# Substitutions in a minibinder against ribosome-binding factor A

The target is ribosome-binding factor A from Anaerococcus: MNKRRTERISSEVKKELSKILRDDLNDPRLSTEAMVTITDVEVTNDLSYADCYVSVLGDATNKEDVLEALEQAKGYIKILIGERMRLRSMPEFRFKIDNSIEHGAYMDKLIAETIAKDKKANEERENQ

The starting binder is: EEEEEDELEVKVKEVGGDVVIAFEMDEVFFTFVKYAVKKLPASYRNLIRLYQKDDETFVATIRARDPTARRLAELLLKLFAYFRELRRR

This is the structural model for those sequences.
């Protein structure tokens, strides 16, 4: 329908879904075993679907377990969204992995460089 | 164009010989920061506090003596630049 209205609804769903993920879901696959966040939500113009993009960070993290946990929680998520938002209809939530912030060796390089610079500075101070 | 700003707000103050540096950010970058902080040795990790300020605002606070405080702040700024590069793709 209206692009601005659709973007506003998507933003509000993202906000509420993010709060639900933080505060209302007790599944360890979502809260303790992985660093999970909602990176974006795209609601279709007719409110039929809400495409929810999920970032999963962690070395031992199984992205399939995160998606399964979200699918198992979908009914509860819909109830909470319905209680907290005024939507004319409830979209079908579709959870998708977002790999856009998956990092490579560059983060490790930044960390190592910071530590090396700090160690050098502290050694010089101690010798003075 | 979106009206949301993708900025990293920084506040700096001195407390009892320490430098305190606070970064306010959204949840997506905060999660990226949490992951990076977890990869730090414990001696550095313990100098950074990570917490939620409100529903949409998350904070990383560094408290340490110079130059360590500023080195960690530089890391967070470089992580932000890297994060933005990843998101642009």
């Amino acid at each position: 329908m209206n692009k601005r209205r659709t973007e506003r609804i998507s933003s509000e769903v993202k906000k509420e879904l993010s709060k639900i993920l933080r505060d209302d879901l007790n599944d360890p696959r979502l809260s303790t075993e992985a660093m999970v966040t909602i990176t974006d939500v795209e609601v279709t113009n007719d409110l039929s679907y809400a495409d929810c993009y999920v970032s999963v960070l962690g070395d031992a993290t199984n992205k399939e377990d995160v998606l399964e946990a979200l699918e198992q929680a979908k009914g509860y998520i819909k109830i909470l969204i319905g209680e907290r938002m005024r939507l004319r209809s409830m979209p079908e939530f579709r959870f998708k992995i977002d790999n856009s912030i998956e990092h490579g060796a560059y983060m490790d390089k930044l960390i190592a460089e910071t530590i090396a610079k700090d160690k050098k500075a502290n050694e010089e101070r101690e010798n003075q | 164009e979106e009206e949301e700003e993708d900025e990293l707000e920084v506040k700096v103050k001195e407390v009892g010989g320490d430098v305190v540096i606070a970064f306010e950010m959204d949840e997506v970058f905060f999660t990226f920061v949490k992951y990076a902080v977890k990869k730090l040795p414990a001696s550095y990790r313990n100098l950074i506090r990570l917490y939620q300020k409100d529903d949409e605002t998350f904070v990383a606070t560094i408290r340490a003596r110079d130059p360590t405080a500023r080195r960690l702040a530089e890391l967070l700024l470089k992580l932000f630049a890297y994060f933005r590069e990843l998101r642009r793709r």

All structures and binding outcomes here are computed predictions, not measurements.

## 1. What happens when the binder changes from A to Y at position 36 and L to S at position 86?

Predicted binding is far worse than for the parent, the best design so far, which is replaced only when a step improves on it. Binder A36 rests against target M107, while tyrosine also reaches H103 and I111, perhaps crowding that helix. Serine only grazes target I101, where leucine packs.

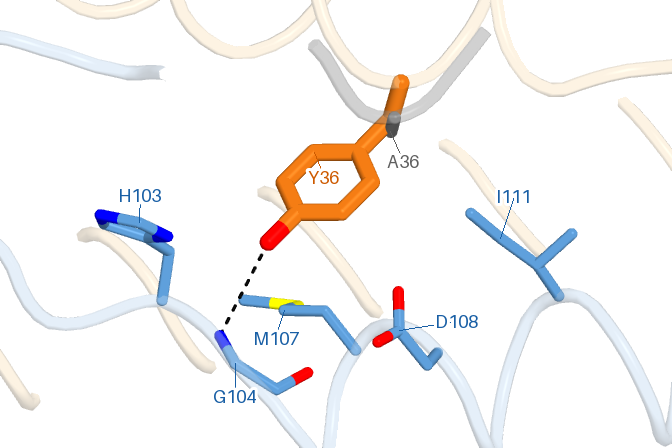
A to Y at position 36, with the old side chain gray, the new one orange and target residues, including H103, M107 and I111, blue. Each close-up shows one of several predicted models, with close polar atoms joined by dashes; the text goes by what most predictions agree on, which may be fewer bonds.

## 2. What about T to N at position 68 and L to T at position 86?

By the model, this design is less likely to bind. Asparagine loses the parent's hydrogen bond to target D118, and position 86 no longer lies against target I101. Either loss could contribute.

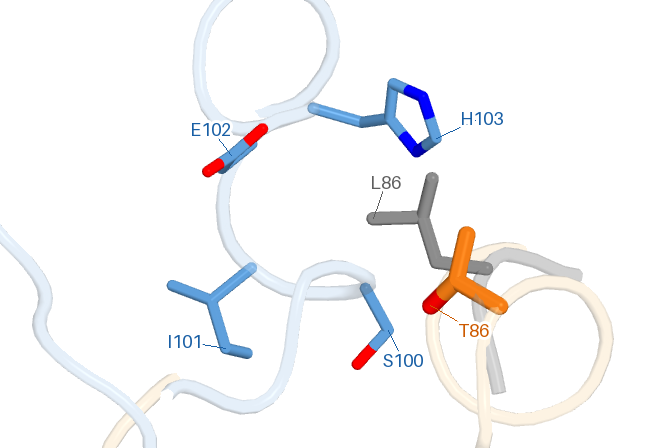
L to T at position 86, near target S100, I101 and H103.

## 3. How do F to R at position 58 and L to F at position 79 fare?

They make binding far less likely, by the model, which finds no reliable pose. In the parent, F58 lies against target R22 and L79 against target M107. Arginine may bring like charges together, and phenylalanine may be too bulky.

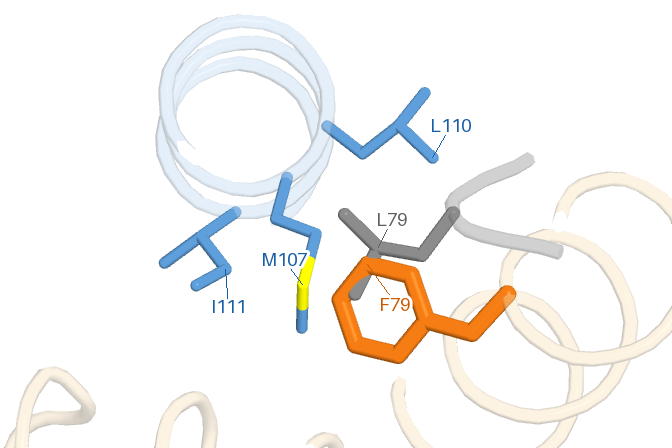
L to F at position 79, with target M107, L110 and I111.

## 4. What follows from A to I at position 36 and Y to L at position 44?

The design is predicted to bind worse. Isoleucine keeps target M107 and adds I111. Leucine, lacking tyrosine's reach and hydroxyl, loses target I115 and the hydrogen bond to D118, a plausible cost.

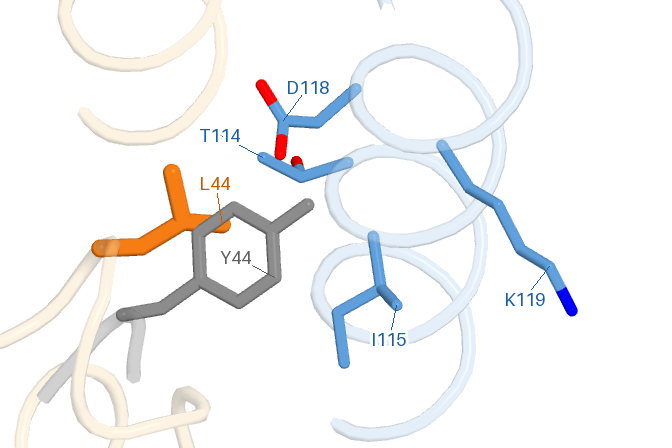
Y to L at position 44, beside target I115 and D118.

## 5. What comes of E to S at position 4, L to T at position 72 and L to W at position 75?

Predicted binding is far worse, and the binder cannot be placed with confidence. Positions 4 and 72 have little contact in the parent, whereas L75 nestles among target L110, I111 and T114. Tryptophan may not fit there.

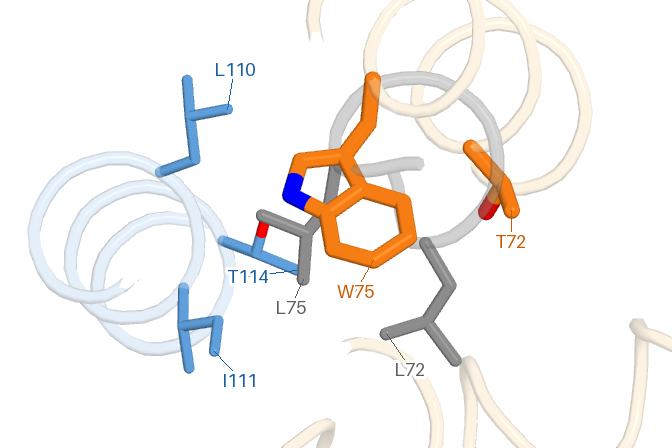
L to W at position 75 and L to T at position 72, with target L110, I111 and T114.

## 6. How does the binder take K to G at position 34 and L to K at position 86?

It is far less likely to bind, by the model, and has no dependable pose. Glycine removes a side chain that leans on target M35 and may loosen the binder's helix. Lysine would put a charge near the target's hydrophobic I101.

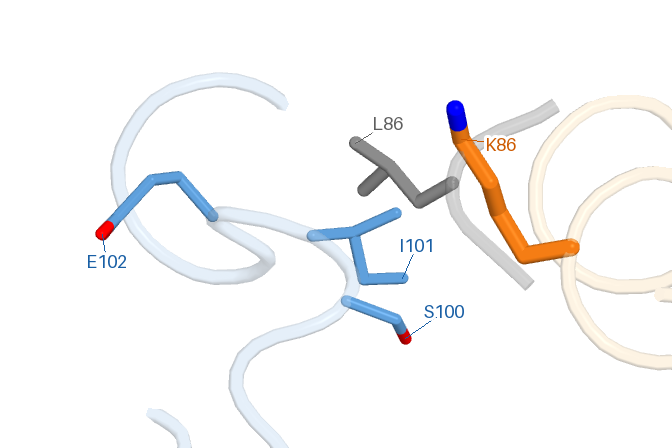
L to K at position 86, with target S100, I101 and E102.

## 7. What about E to Q at position 4, E to M at position 27 and E to V at position 56?

This design is predicted to bind far worse. Position 4 stays off the interface, but two salt bridges vanish: binder E27 to target R22, and binder E56 to target K15. This basic target helix seems to favor acidic partners.

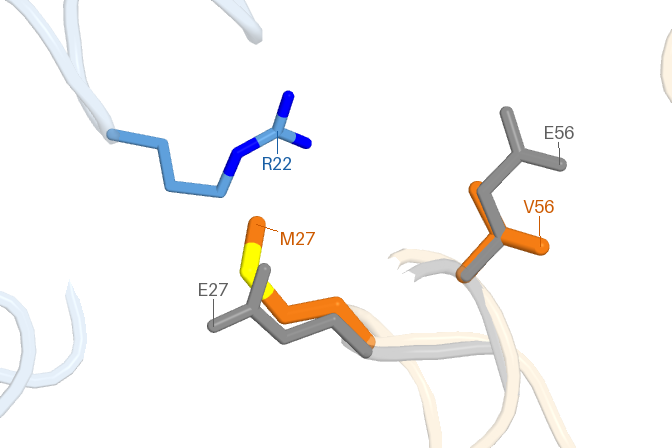
E to M at position 27 and E to V at position 56, with target R22 and the old binder overlaid on the new pose.

## 8. What do L to T at position 72 and Y to V at position 82 do?

They make the design less likely to bind, by the model. Binder Y82 meets target H103, Y106 and M107 and hydrogen-bonds to the G104 backbone. Valine, probably too short for that role, touches target L110 in a shifted pose. Position 72 loses only a glancing contact with target T114.

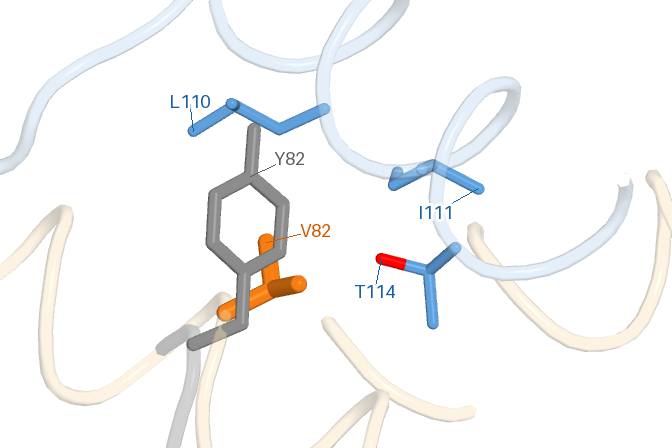
Y to V at position 82, with target L110, I111 and T114 and the old binder overlaid on the new pose.

## 9. How do Y to A at position 44 and D to N at position 66 turn out?

Binding is predicted to be worse. Alanine cannot reach target I115 or D118, and position 66 loses a backbone hydrogen bond with target R125. Together with step 4, this suggests that binder Y44 is useful.

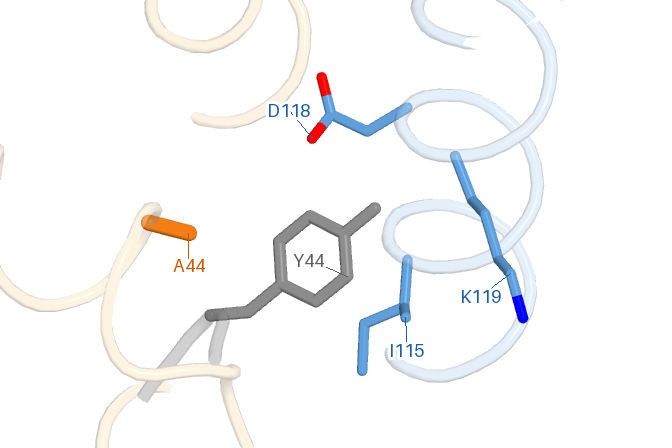
Y to A at position 44, with target I115, D118 and K119.

## 10. What follows from R to N at position 71, L to F at position 76 and Y to W at position 82?

By the model, binding becomes less likely. Asparagine gains a hydrogen bond to target D118, and binder E74 pairs with target K117. Tryptophan keeps tyrosine's packing but loses the bond to target G104, while position 76 makes no steady contact. Either larger side chain might outweigh the polar gains.

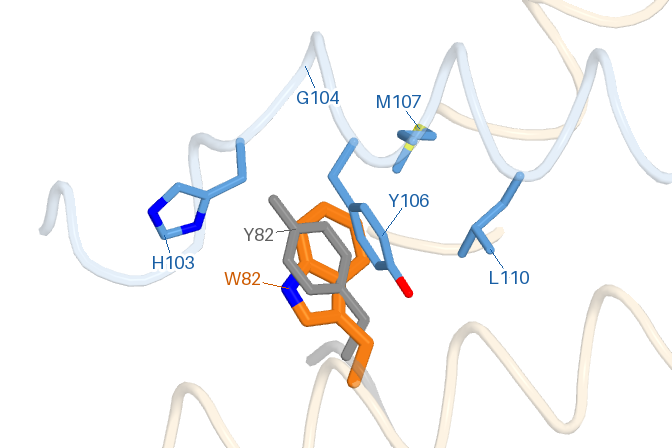
Y to W at position 82, among target H103, G104, Y106 and M107.

## 11. What happens with T to Y at position 31, P to I at position 41 and T to R at position 68?

The result is predicted to bind worse. Tyrosine adds hydrogen bonds to target M35, S55 and L57, but isoleucine only brushes target I115, where proline packs, and arginine gives up the hydrogen bond to target D118. New contacts at one site need not improve the whole.

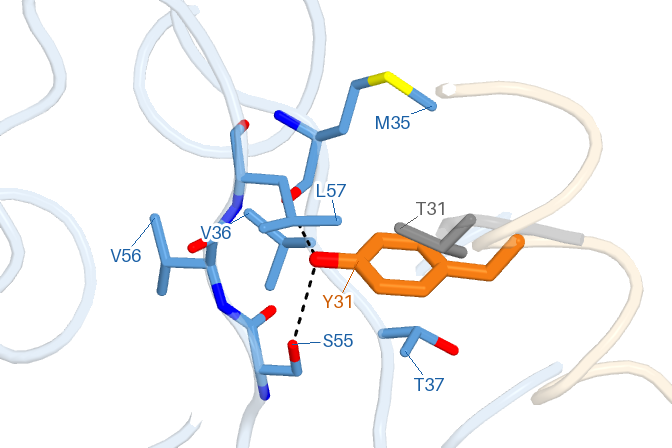
T to Y at position 31, among target M35, T37, S55 and L57.

## 12. What about Y to I at position 35 and L to H at position 86?

Predicted binding is about the same, so the parent stays. Isoleucine retains packing against target M35, L57, H103 and M107 without tyrosine's hydrogen bond, suggesting that hydrophobic contact is the main job here. Histidine hardly meets target I101, so losing that contact is a doubtful explanation for steps 1 and 2.

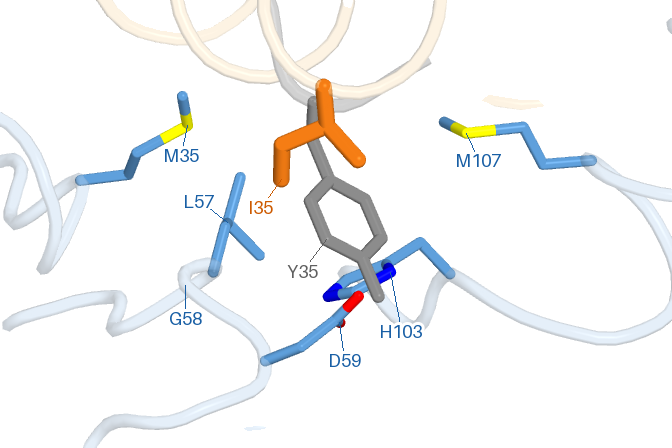
Y to I at position 35, among target M35, L57, H103 and M107.

## 13. How do P to W at position 41, R to Q at position 71 and R to L at position 87 fare?

The design is far less likely to bind, by the model. Tryptophan adds target K119 and glutamine adds target K117, while position 87 loses target I101. Binder K39 and F58 also slip off target M107 and R22, respectively. These mixed changes do not readily explain so large a drop.

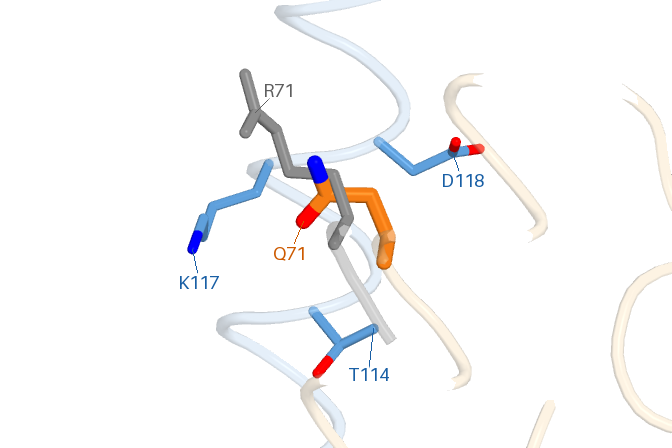
R to Q at position 71, beside target T114, K117 and D118.

## 14. What comes of T to R at position 31, D to L at position 66 and L to V at position 86?

Together they worsen predicted binding. Arginine keeps target T37 but loses M35, and leucine drops the backbone hydrogen bond with target R125. Valine still meets target I101, so the contacts point toward the other two substitutions.

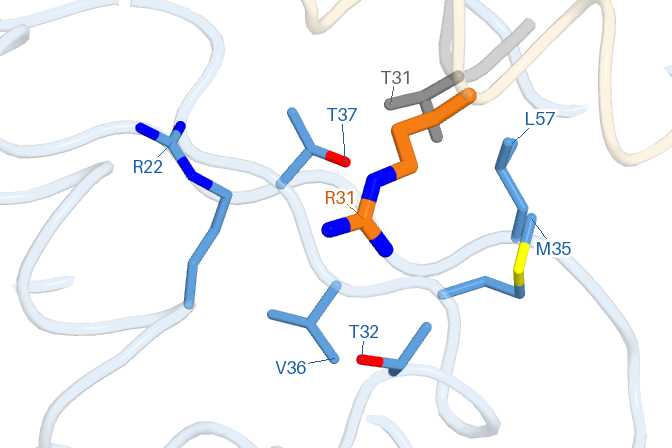
T to R at position 31, near target R22, M35 and T37.

## 15. What do K to R at position 34, A to V at position 60 and R to N at position 71 do?

The design is predicted to bind far better and becomes the parent, with all three substitutions. Arginine keeps target M35 and adds a hydrogen bond to the T32 backbone. Asparagine lies against target K117 and hydrogen-bonds to D118. Target K117 also gains a salt bridge with binder E74 and is no longer near the like charge of binder K78.

Valine has no steady target contact. Since N71 makes the same contacts in step 10, where the prediction worsens, its accompanying substitutions appear to matter.

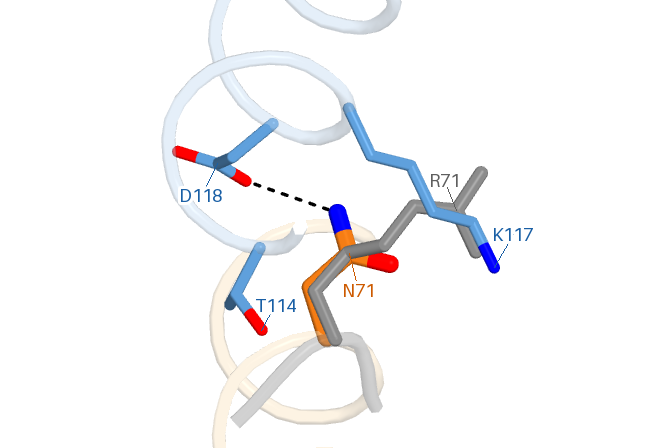
R to N at position 71, beside target T114, K117 and D118.

## 16. What happens with E to S at position 1 and F to H at position 80?

By the model, binding is more likely, and both substitutions pass into the new parent. Neither position steadily touches the target before or after, so the contacts leave this gain unexplained.

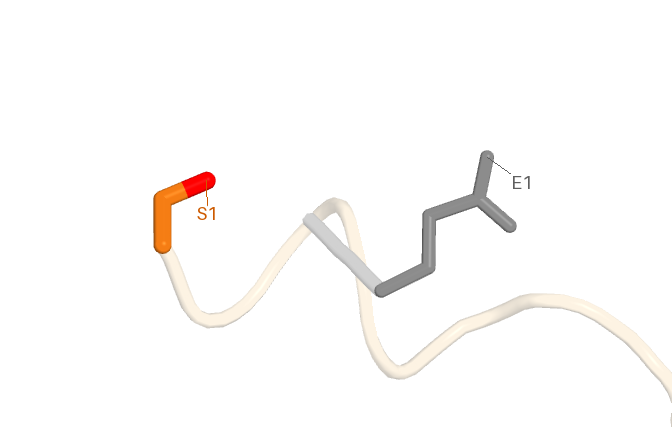
E to S at position 1, with the old binder overlaid on the new pose and no target residue near enough to draw.

## 17. What about T to M at position 31, F to D at position 32 and L to I at position 79?

Predicted binding is far worse. Binder F32 sits among target L57, I101 and M107, a hydrophobic patch probably unsuited to aspartate, which only skims M107. The pose shifts: position 31 trades target M35 and T37 for Y53, and binder E27 leaves target R22. Position 79 keeps target M107.

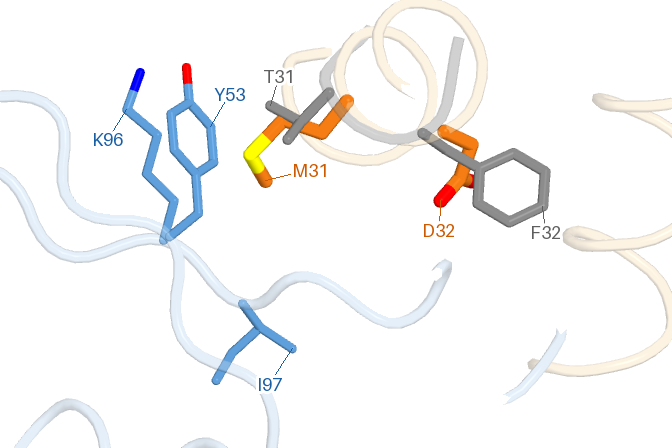
T to M at position 31 and F to D at position 32, with target Y53, K96 and I97 and the old binder overlaid on the new pose.

## 18. How do E to R at position 27, Q to V at position 52 and L to F at position 75 turn out?

They leave the design far less likely to bind, by the model. Arginine replaces the salt bridge to target R22 with a like-charge pairing, the likeliest cause given step 7. Position 52 loses only a faint touch on that residue, and phenylalanine keeps leucine's partners. Binder R34 also loses target T32 and M35.

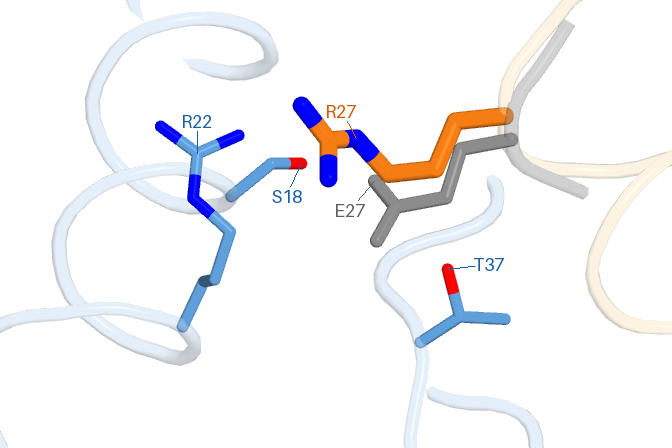
E to R at position 27, near target S18, R22 and T37.

## 19. What follows from K to R at position 78 and Y to Q at position 82?

The design is predicted to bind worse, despite arginine's new salt bridge with target E113. Glutamine still meets target Y106 but may pack less well than tyrosine. Farther away, hydrogen bonds from binder T68 to target N122 and binder N71 to target D118 disappear.

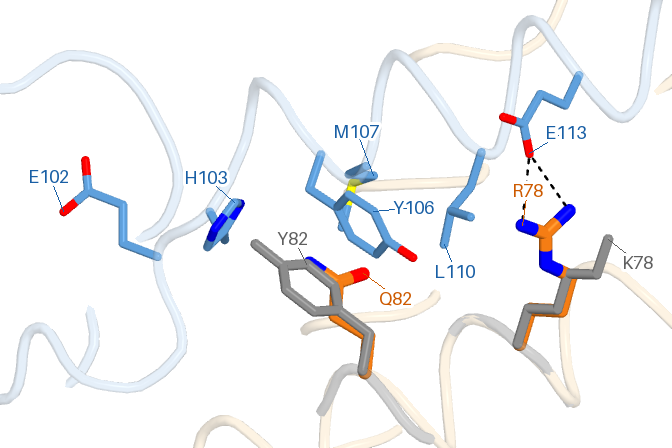
Y to Q at position 82 and K to R at position 78, with target Y106, L110 and E113.

## Which design comes out best?

The design from step 16 is predicted to bind far better than the start, with a confidently modelled interface. It carries S1, R34, V60, N71 and H80: SEEEEDELEVKVKEVGGDVVIAFEMDEVFFTFVRYAVKKLPASYRNLIRLYQKDDETFVVTIRARDPTARNLAELLLKLHAYFRELRRR

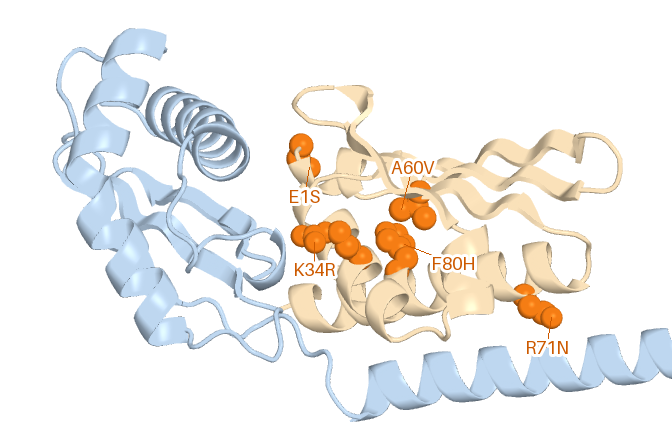
The final complex, with the target pale blue, the binder pale orange and side chains that differ from the start as orange spheres.

## What does this target want from a binder?

Every step combines substitutions, so preferences at single positions are inferences. The predictions favor a hydrophobic center, with binder F32, Y35, A36, L75 and L79 covering target M35, L57, I101, M107, L110 and I111. Isoleucine appears tolerable at position 35.

Around that center, they favor acidic binder E27, D55 and E56 facing target R22, K19 and K15, and binder E74 facing target K117. They also favor hydrogen-bond donors at binder positions 44, 68 and 71 around target D118, binder R34 reaching the target's T32 backbone, and binder Y82 against target Y106.

The predictions argue against extra bulk at binder positions 31, 36, 41 and 75, a charge at position 32, a shorter side chain at position 44, and a neutral or positive residue at position 27.